Designing an antibody against a DUF2283 protein

The target is a DUF2283 domain-containing protein from the TACK group: MRVRYDKRHDILYIDVAPGKKARETQPLNDDIFVDLDEEGNIVGIEIWNASENIVEALAEPLIEKVKKSLEKSVMAGKGS

The starting antibody Fv, with each chain numbered sequentially, is: VH: EVQLQESGAELMKPGASVKISCKATGYIFTASIMEWIKQRPGHSLEWIGEIFLQKLKTYYNEKVKGKVTFTADASSNTAYMQLSSLTSEDSAVYYCARGGKPYDYWGQGTTLTVSS VL: DIELTQSPATLSVTPGDSVSLSCRASQSIGDDLHWYQQKSHESPRLLIKYATYLMSGIPSRFSGSGSGTDFTLSINSVETEDFGVYFCQQLGSDPYTFGGGTKLDIK

Predicted complex (target, then binder):
């Protein structure tokens, strides 16, 4: 498996099976694409707008943890 | 079946301009990078530049600054390269290729001949 | 600009011979070196990406090796369809550059 970041275009390329033939490329969404072999196995993944997508993926769980912490503080303050 | 189909051969006079087209099929055009490559007879391949089709951002080899302009039309899945102020040194075969990764698909080439 | 120097310029062989084609970069490019074959009147065809990865549909007699500045394309037991010009290319630094090519001719 080989990973390459294209800094100019902000694309993360993940070559899951570098020696395998890619038959087609399918979009998972506007920014994420998968390359498939003849058997339908994933041989490659492209993540476009990679810096934004990676940050969002990391930030979401952190935001939820902060929100739950604030909710706990508000409820504790009222219990008194 | 990815395919890149270039426009036909061009015979031009010095000082003119020409626009070469590259129509892409078999993949998502706007989620791709198009490369342009020049090959003069008996010479190696020379990278001209690329267009990042998602944002229509262009990058040119400094050697072709002011000579070449890249554009694209997403509705027709077509990239364009315009060459201006043609000279005999512009006589070559011009290829488009799919970039972002090593060039796995190439157009068939457009032969440009500039003669007086 | 990164200069890629290919040698020899021409290599004349008989079908069945094994050959090695050299590509040397003027500075380290890691493994961002790719090999293309161009037959007469055809577009280039990608053979090997990232120095060593053979593309689908390319015969197993082709292989690539090297990293950094010194790279080799090897053809074990050349066949008649292998004659043509071989180019190396780097994608590690703008501007992207190609080597001068090695012409593989029938002896």
């Amino acid at each position: 498996m080989r990973v390459r970041y294209d800094k100019r275009h902000d694309i993360l390329y993940i070559d899951v099976a570098p020696g395998k033939k890619a038959r087609e490329t399918q979009p998972l969404n506007d920014d994420i694409f998968v390359d498939l072999d003849e058997e339908g196995n994933i041989v490659g993944i492209e993540i476009w707008n990679a810096s934004e997508n990676i940050v969002e993926a990391l930030a979401e769980p952190l935001i939820e943890k902060v929100k739950k912490s604030l909710e706990k503080s508000v409820m504790a303050g009222k219990g008194s | 079946e990815v395919q890149l189909q270039e426009s036909g051969a061009e015979l031009m006079k010095p000082g003119a301009s020409v626009k070469i087209s590259c129509k892409a099929t078999g993949y998502i055009f706007t989620a791709s990078i198009m490369e342009w490559i020049k090959q003069r007879p008996g010479h190696s391949l020379e990278w001209i530049g690329e267009i990042f089709l998602q944002k229509l951002k262009t990058y040119y080899n400094e050697k072709v600054k002011g000579k070449v302009t890249f554009t694209a039309d997403a509705s027709s899945n077509t990239a364009y390269m315009q060459l201006s102020s043609l000279t005999s040194e512009d006589s070559a075969v011009y290829y488009c290729a799919r970039g972002g990764k090593p060039y796995d698909y190439w157009g068939q080439g457009t032969t440009l001949t500039v003669s007086s | 600009d990164i200069e890629l120097t290919q040698s020899p310029a021409t290599l004349s062989v008989t079908p069945g011979d094994s050959v090695s084609l050299s590509c040397r970069a003027s500075q380290s490019i890691g493994d961002d070196l790719h090999w293309y074959q161009q037959k007469s009147h055809e577009s280039p065809r990608l053979l090997i990406k990232y120095a060593t990865y053979l593309m689908s549909g390319i015969p197993s007699r082709f292989s690539g090796s090297g990293s950094g500045t010194d790279f080799t394309l090897s053809i074990n037991s050349v066949e008649t369809e292998d004659f043509g010009v071989y180019f190396c290319q780097q994608l590690g630094s703008d501007p992207y550059t190609f080597g001068g090519g090695t012409k593989l001719d029938i002896k």

All structures and binding effects here come from computation, and none is an experimental observation.

We begin with heavy glutamate 50 to tyrosine and heavy lysine 55 to tyrosine. Glu50 salt-bridges target Arg8 and hydrogen-bonds to His9, while Lys55 grazes target Asn49. Predicted binding is weaker. No reliable pose emerges, so we can only suspect the lost charge pairing.

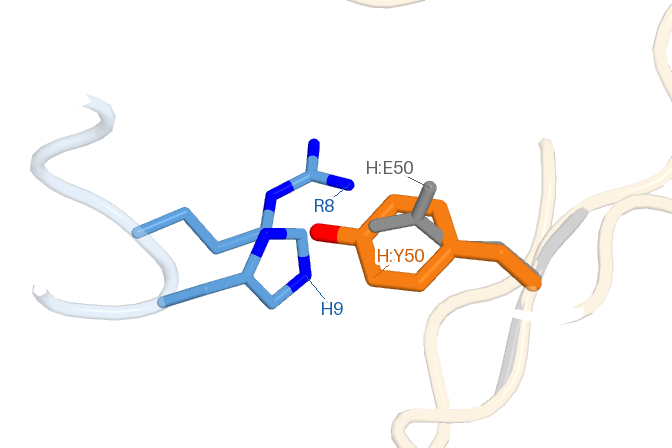
Heavy glutamate 50 to tyrosine is overlaid on the parent's pose near Arg8 and His9, with the old side chain gray, the new orange and target residues blue. The close-ups each come from a single predicted structure, whose polar contacts are dashed; a bond that most other predictions lack is treated as absent in the text.

Next come heavy glutamate 50 to serine and heavy lysine 101 to tyrosine. Glu50 holds target Arg8 and His9, and Lys101 pairs with target Asp35 and Glu46. The combination is predicted to be damaging. The pose is again uncertain, though either substitution removes a complementary charge.

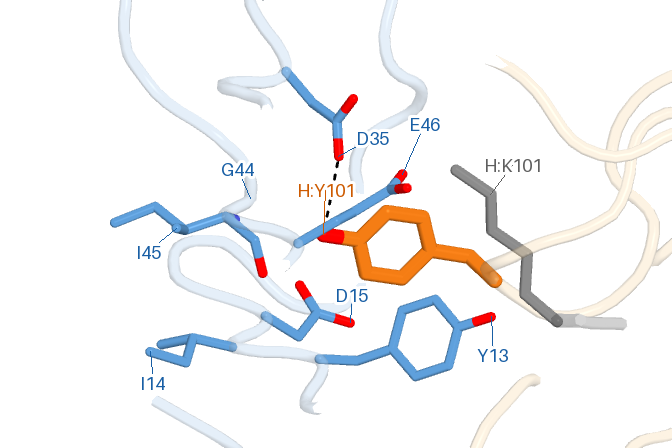
Heavy lysine 101 to tyrosine, near target Tyr13, Asp35 and Glu46.

Now we try light tyrosine 50 to glutamate and light leucine 54 to serine. Tyr50 lies against target Arg2 and Arg4, hydrogen-bonding to the latter, and Leu54 brushes target Gly19. Predicted binding is about unchanged. Glu50 salt-bridges Arg2, which light Tyr53 also engages, but losing Arg4 and approaching the negative target Asp15 may cancel the gain.

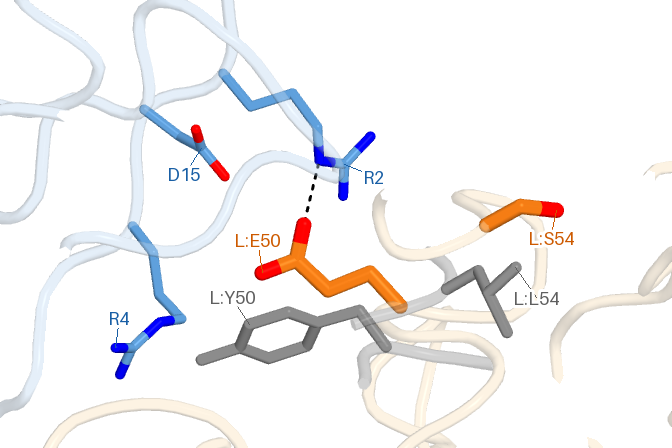
Light tyrosine 50 to glutamate and leucine 54 to serine, with target Arg2, Arg4 and Asp15.

The next design combines heavy glutamate 50 to histidine, heavy phenylalanine 52 to tyrosine and light aspartate 31 to glycine. On the target, Glu50 holds Arg8 and His9, Phe52 rests on His9 and Trp48, and Asp31 pairs with Arg2. Predicted binding weakens. There is no trustworthy pose, but removing acids that face arginines is a plausible cause.

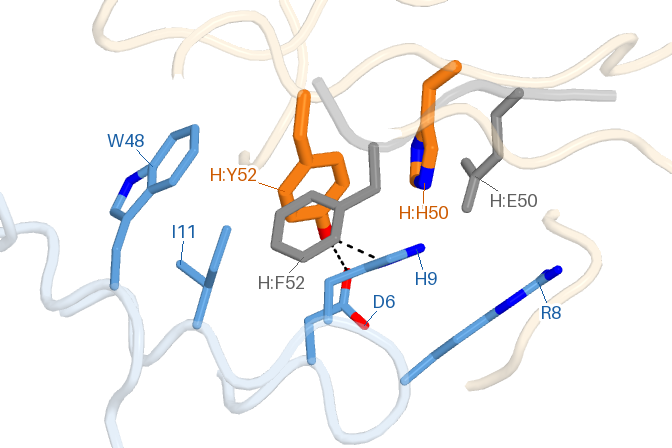
Heavy phenylalanine 52 to tyrosine and glutamate 50 to histidine, near target Arg8, His9 and Trp48.

Consider heavy phenylalanine 52 to leucine with light leucine 54 to isoleucine. The former touches target His9 and Trp48, the latter skims Gly19. These are predicted to be tolerated, without gain. Leu52 keeps only His9, and new contacts elsewhere, including a hydrogen bond from heavy Gln54 to target Asp31, may compensate.

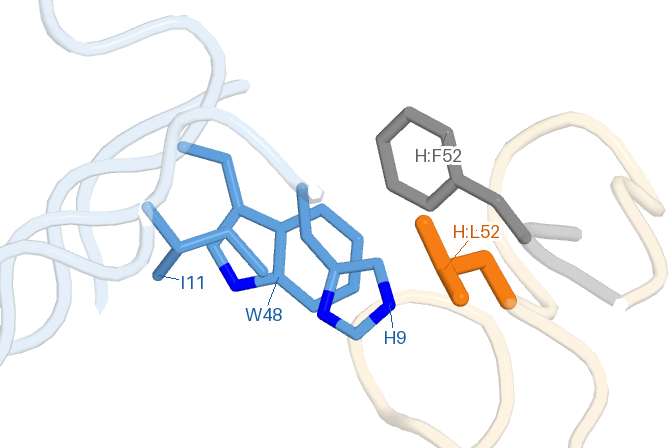
Heavy phenylalanine 52 to leucine, beside target His9, Ile11 and Trp48.

We turn to heavy leucine 56 to glycine, heavy lysine 101 to arginine and light leucine 91 to isoleucine. Only Lys101 has steady target partners, Asp35 and Glu46. Predicted binding stays level. Arginine preserves the charge and those salt bridges, while the other positions remain uninvolved.

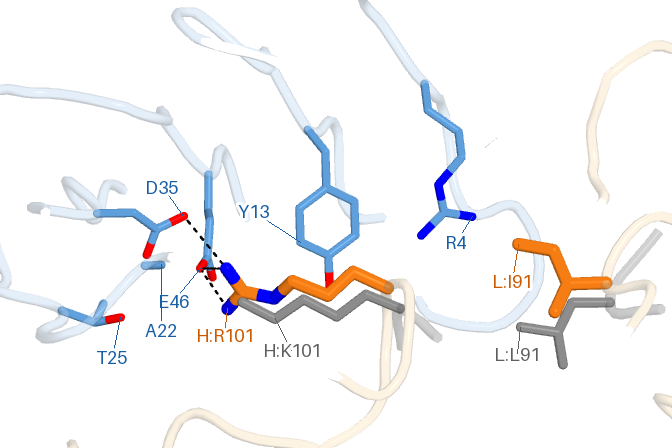
Heavy lysine 101 to arginine and light leucine 91 to isoleucine, with target residues including Asp35 and Glu46.

Now take heavy phenylalanine 52 to asparagine and light serine 56 to aspartate. Phe52 sits on target His9 and Trp48, while Ser56 lightly touches the target loop from Gly19 to Lys21. Predicted binding is much stronger, and this becomes the parent. Asn52 hydrogen-bonds to His9, and heavy Lys55 to target Asn49. Asp56 packs against Lys20 and makes a backbone hydrogen bond with Gly19. An acid probably suits this lysine-bearing loop, but either substitution could be responsible.

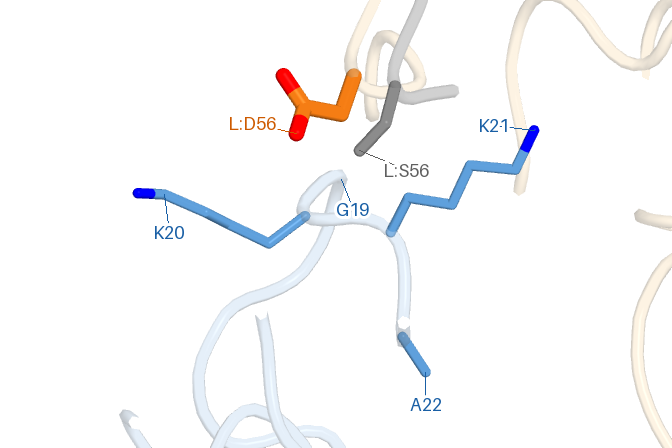
Light serine 56 to aspartate, beside target Gly19 through Ala22.

On this parent we try heavy lysine 101 to threonine and light aspartate 32 to asparagine. Lys101 pairs with target Asp35 and Glu46, and Asp32 has no stable contact. The prediction shows little change in binding. Thr101 packs against target Tyr13 instead, suggesting that those salt bridges are replaceable.

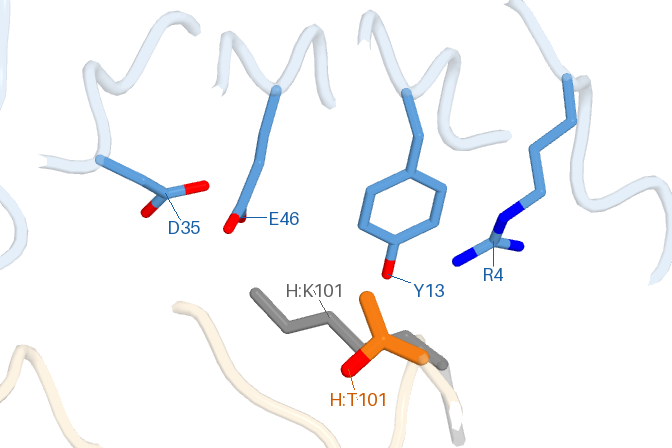
Heavy lysine 101 to threonine, among target Arg4, Tyr13, Asp35 and Glu46.

Next are heavy asparagine 52 to leucine and heavy lysine 55 to glycine, at residues that hydrogen-bond to target His9 and Asn49, respectively. This is predicted to be severely damaging. Leu52 packs against His9 and Trp48, and Gly55 loses touch. Leucine earlier appeared to match phenylalanine, so polar bonding here seems worth more than hydrophobic packing.

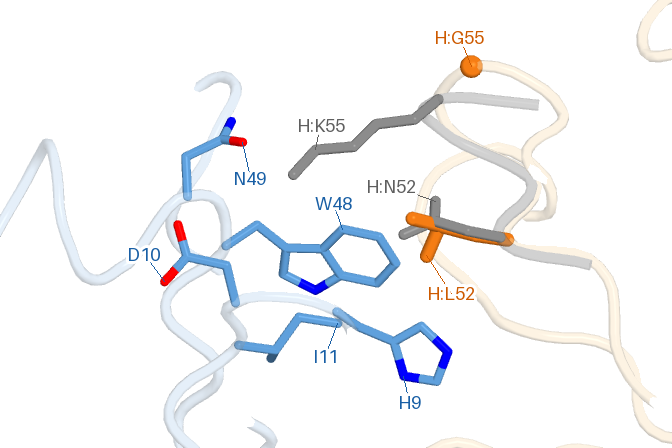
Heavy asparagine 52 to leucine and lysine 55 to glycine, near target His9, Trp48 and Asn49.

Another design brings heavy tyrosine 59 to glycine, light tyrosine 50 to aspartate and light aspartate 56 to asparagine. On the target, Tyr59 covers Arg8 and His9, Tyr50 meets Arg2 and Arg4, and Asp56 holds Gly19 and Lys20. Predicted binding is weaker. Gly59 scarcely reaches Arg8, Asp50 pairs with Arg2 but sits near target Asp15, and Asn56 keeps only the backbone bond. Lost packing may explain the decline.

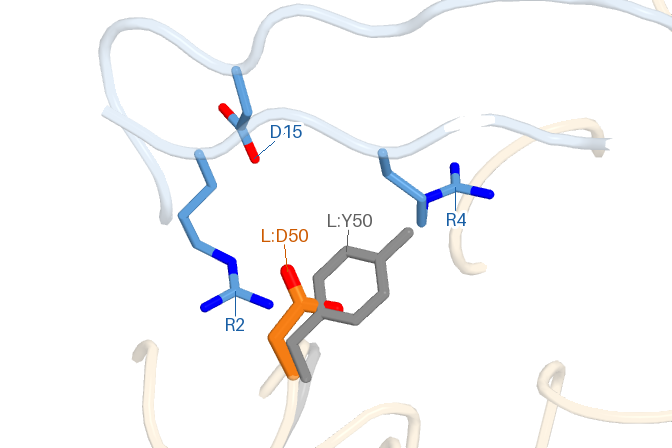
Light tyrosine 50 to aspartate, with target Arg2, Arg4 and Asp15.

In the light chain, we now combine aspartate 32 to asparagine, tyrosine 50 to glutamate and glycine 92 to tyrosine. Only Tyr50 steadily contacts the target, at Arg2 and Arg4. The set is predicted to be advantageous and becomes the parent. Glu50 salt-bridges Arg2, still near target Asp15, and light Tyr53 hydrogen-bonds to Arg2. Yet the same contacts brought no gain before, and Asn32 and Tyr92 have no steady partners, so contacts alone do not explain this.

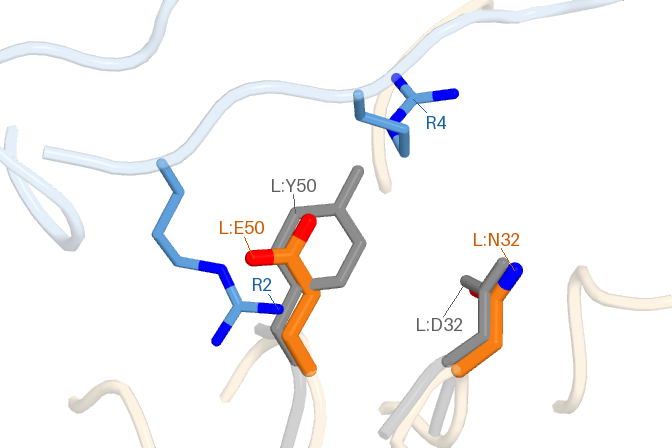
Light tyrosine 50 to glutamate and aspartate 32 to asparagine, with target Arg2 and Arg4.

In the heavy chain, we try alanine 31 to glycine, tyrosine 59 to arginine and tyrosine 105 to glycine. Ala31 nestles against target Phe33 and Trp48, Tyr59 covers Arg8 and His9, and Tyr105 grazes Lys21 through Arg23. Predicted binding falls. The glycines give up most or all contact, and Arg59 puts positive charge beside Arg8. Repulsion may be why heavy Glu50 loses its salt bridge there; heavy Asn52 also releases His9.

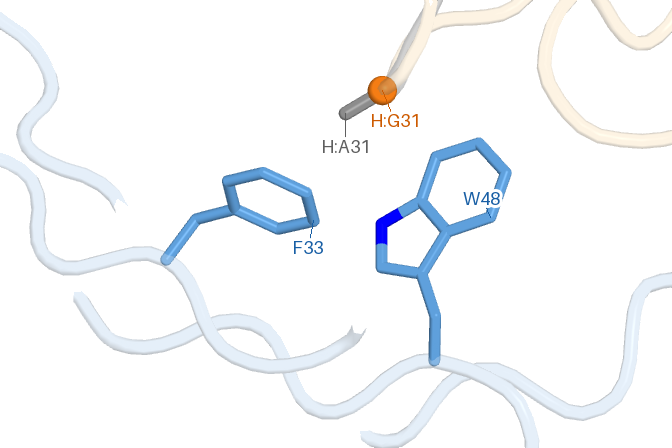
Heavy alanine 31 to glycine, beside target Phe33 and Trp48.

Then come heavy tyrosine 105 to isoleucine and light lysine 49 to methionine. Tyr105 skims target Lys21 through Arg23, while Lys49, a framework residue, salt-bridges target Asp15 and touches Pro18. Predicted binding is stronger, giving a new parent. Ile105 has no steady contact, Met49 rests on target Gly19, and light Asp56 gains packing against Lys21. A neutral side chain may let this positively charged loop settle better.

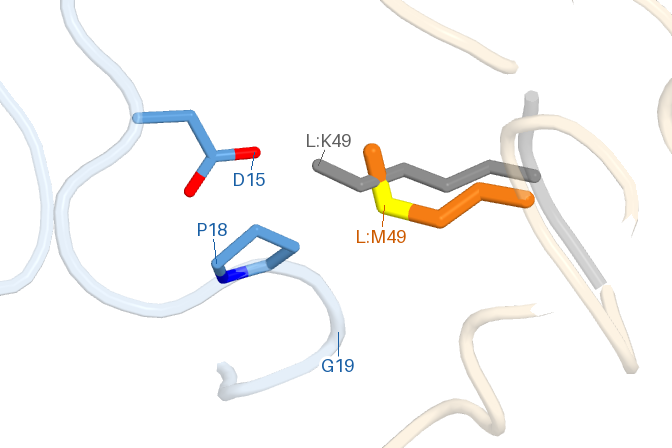
Light lysine 49 to methionine, with target Asp15, Pro18 and Gly19.

We next make light methionine 49 to lysine and light glutamate 50 to tyrosine, replacing residues that contact target Gly19 and Arg2, respectively. These reversions are predicted to be damaging. Lys49 regains Asp15 and Tyr50 regains Arg4, but light Tyr53 stops packing against Arg2, and heavy Lys101 against target Tyr13. With heavy Ile105 unchanged, this supports Met49 and Glu50 as a pair, without separating them.

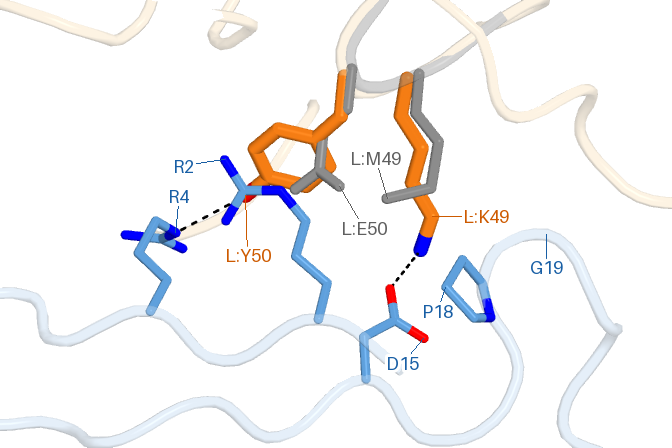
Light glutamate 50 to tyrosine and methionine 49 to lysine, with target Arg2, Arg4, Asp15, Pro18 and Gly19.

Now consider heavy glutamate 50 to tyrosine, heavy glycine 100 to arginine and light tyrosine 96 to glutamine. Glu50 holds target Arg8 and His9, the Gly100 backbone hydrogen-bonds to target Arg4, and Tyr96 brushes Arg8. Predicted binding is far weaker. Arg100 reaches target Asp35 and Glu46, but the pose shifts, Tyr50 merely packs against His9, and heavy Asn52 and Tyr59 lose their holds. Although heavy Glu35 takes over Arg8 and His9, the added bulk probably disrupts the fit.

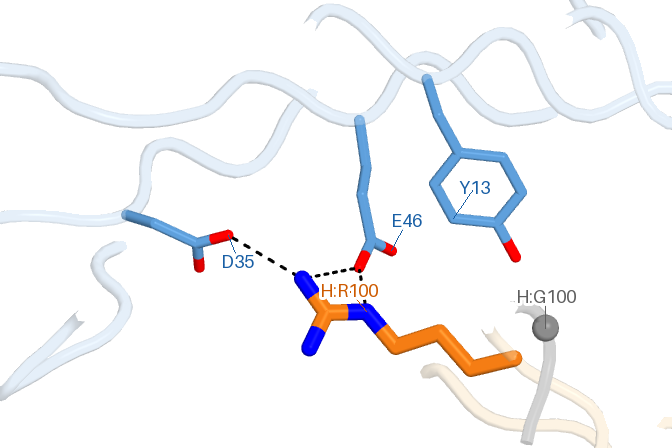
Heavy glycine 100 to arginine, with target Tyr13, Asp35 and Glu46.

The best design is therefore the standing parent, carrying heavy Asn52 and Ile105 with light Asn32, Met49, Glu50, Asp56 and Tyr92. Its interface is confidently modelled, and its predicted binding is far stronger than at the start.

Its sequence is: VH: EVQLQESGAELMKPGASVKISCKATGYIFTASIMEWIKQRPGHSLEWIGEINLQKLKTYYNEKVKGKVTFTADASSNTAYMQLSSLTSEDSAVYYCARGGKPYDIWGQGTTLTVSS VL: DIELTQSPATLSVTPGDSVSLSCRASQSIGDNLHWYQQKSHESPRLLIMEATYLMDGIPSRFSGSGSGTDFTLSINSVETEDFGVYFCQQLYSDPYTFGGGTKLDIK

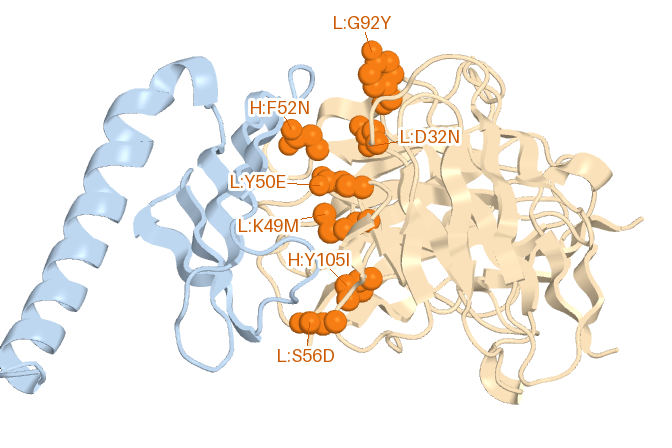
The final complex, with the target pale blue, the antibody pale orange and substituted side chains as orange spheres.

So what does this target want? The predictions favor acids facing its arginines: heavy Glu50 and light Asp94 at Arg8, and light Asp31 and Glu50 at Arg2. Around target His9, they favor heavy Asn52 for hydrogen bonding and Tyr59 for packing, with heavy Lys55 reaching target Asn49. The target loop from Gly19 to Lys21 suits light Met49 and Asp56. Heavy Ile28 and Ala31 supply nonpolar packing around target Phe33, while heavy position 101 accepts lysine, arginine or threonine.

The predictions argue against replacing heavy Glu50, placing positive charge beside target Arg8, enlarging heavy Gly100 or trimming contacting side chains to glycine. Each of these lessons comes from substitutions made together, so the share of any single position remains an inference.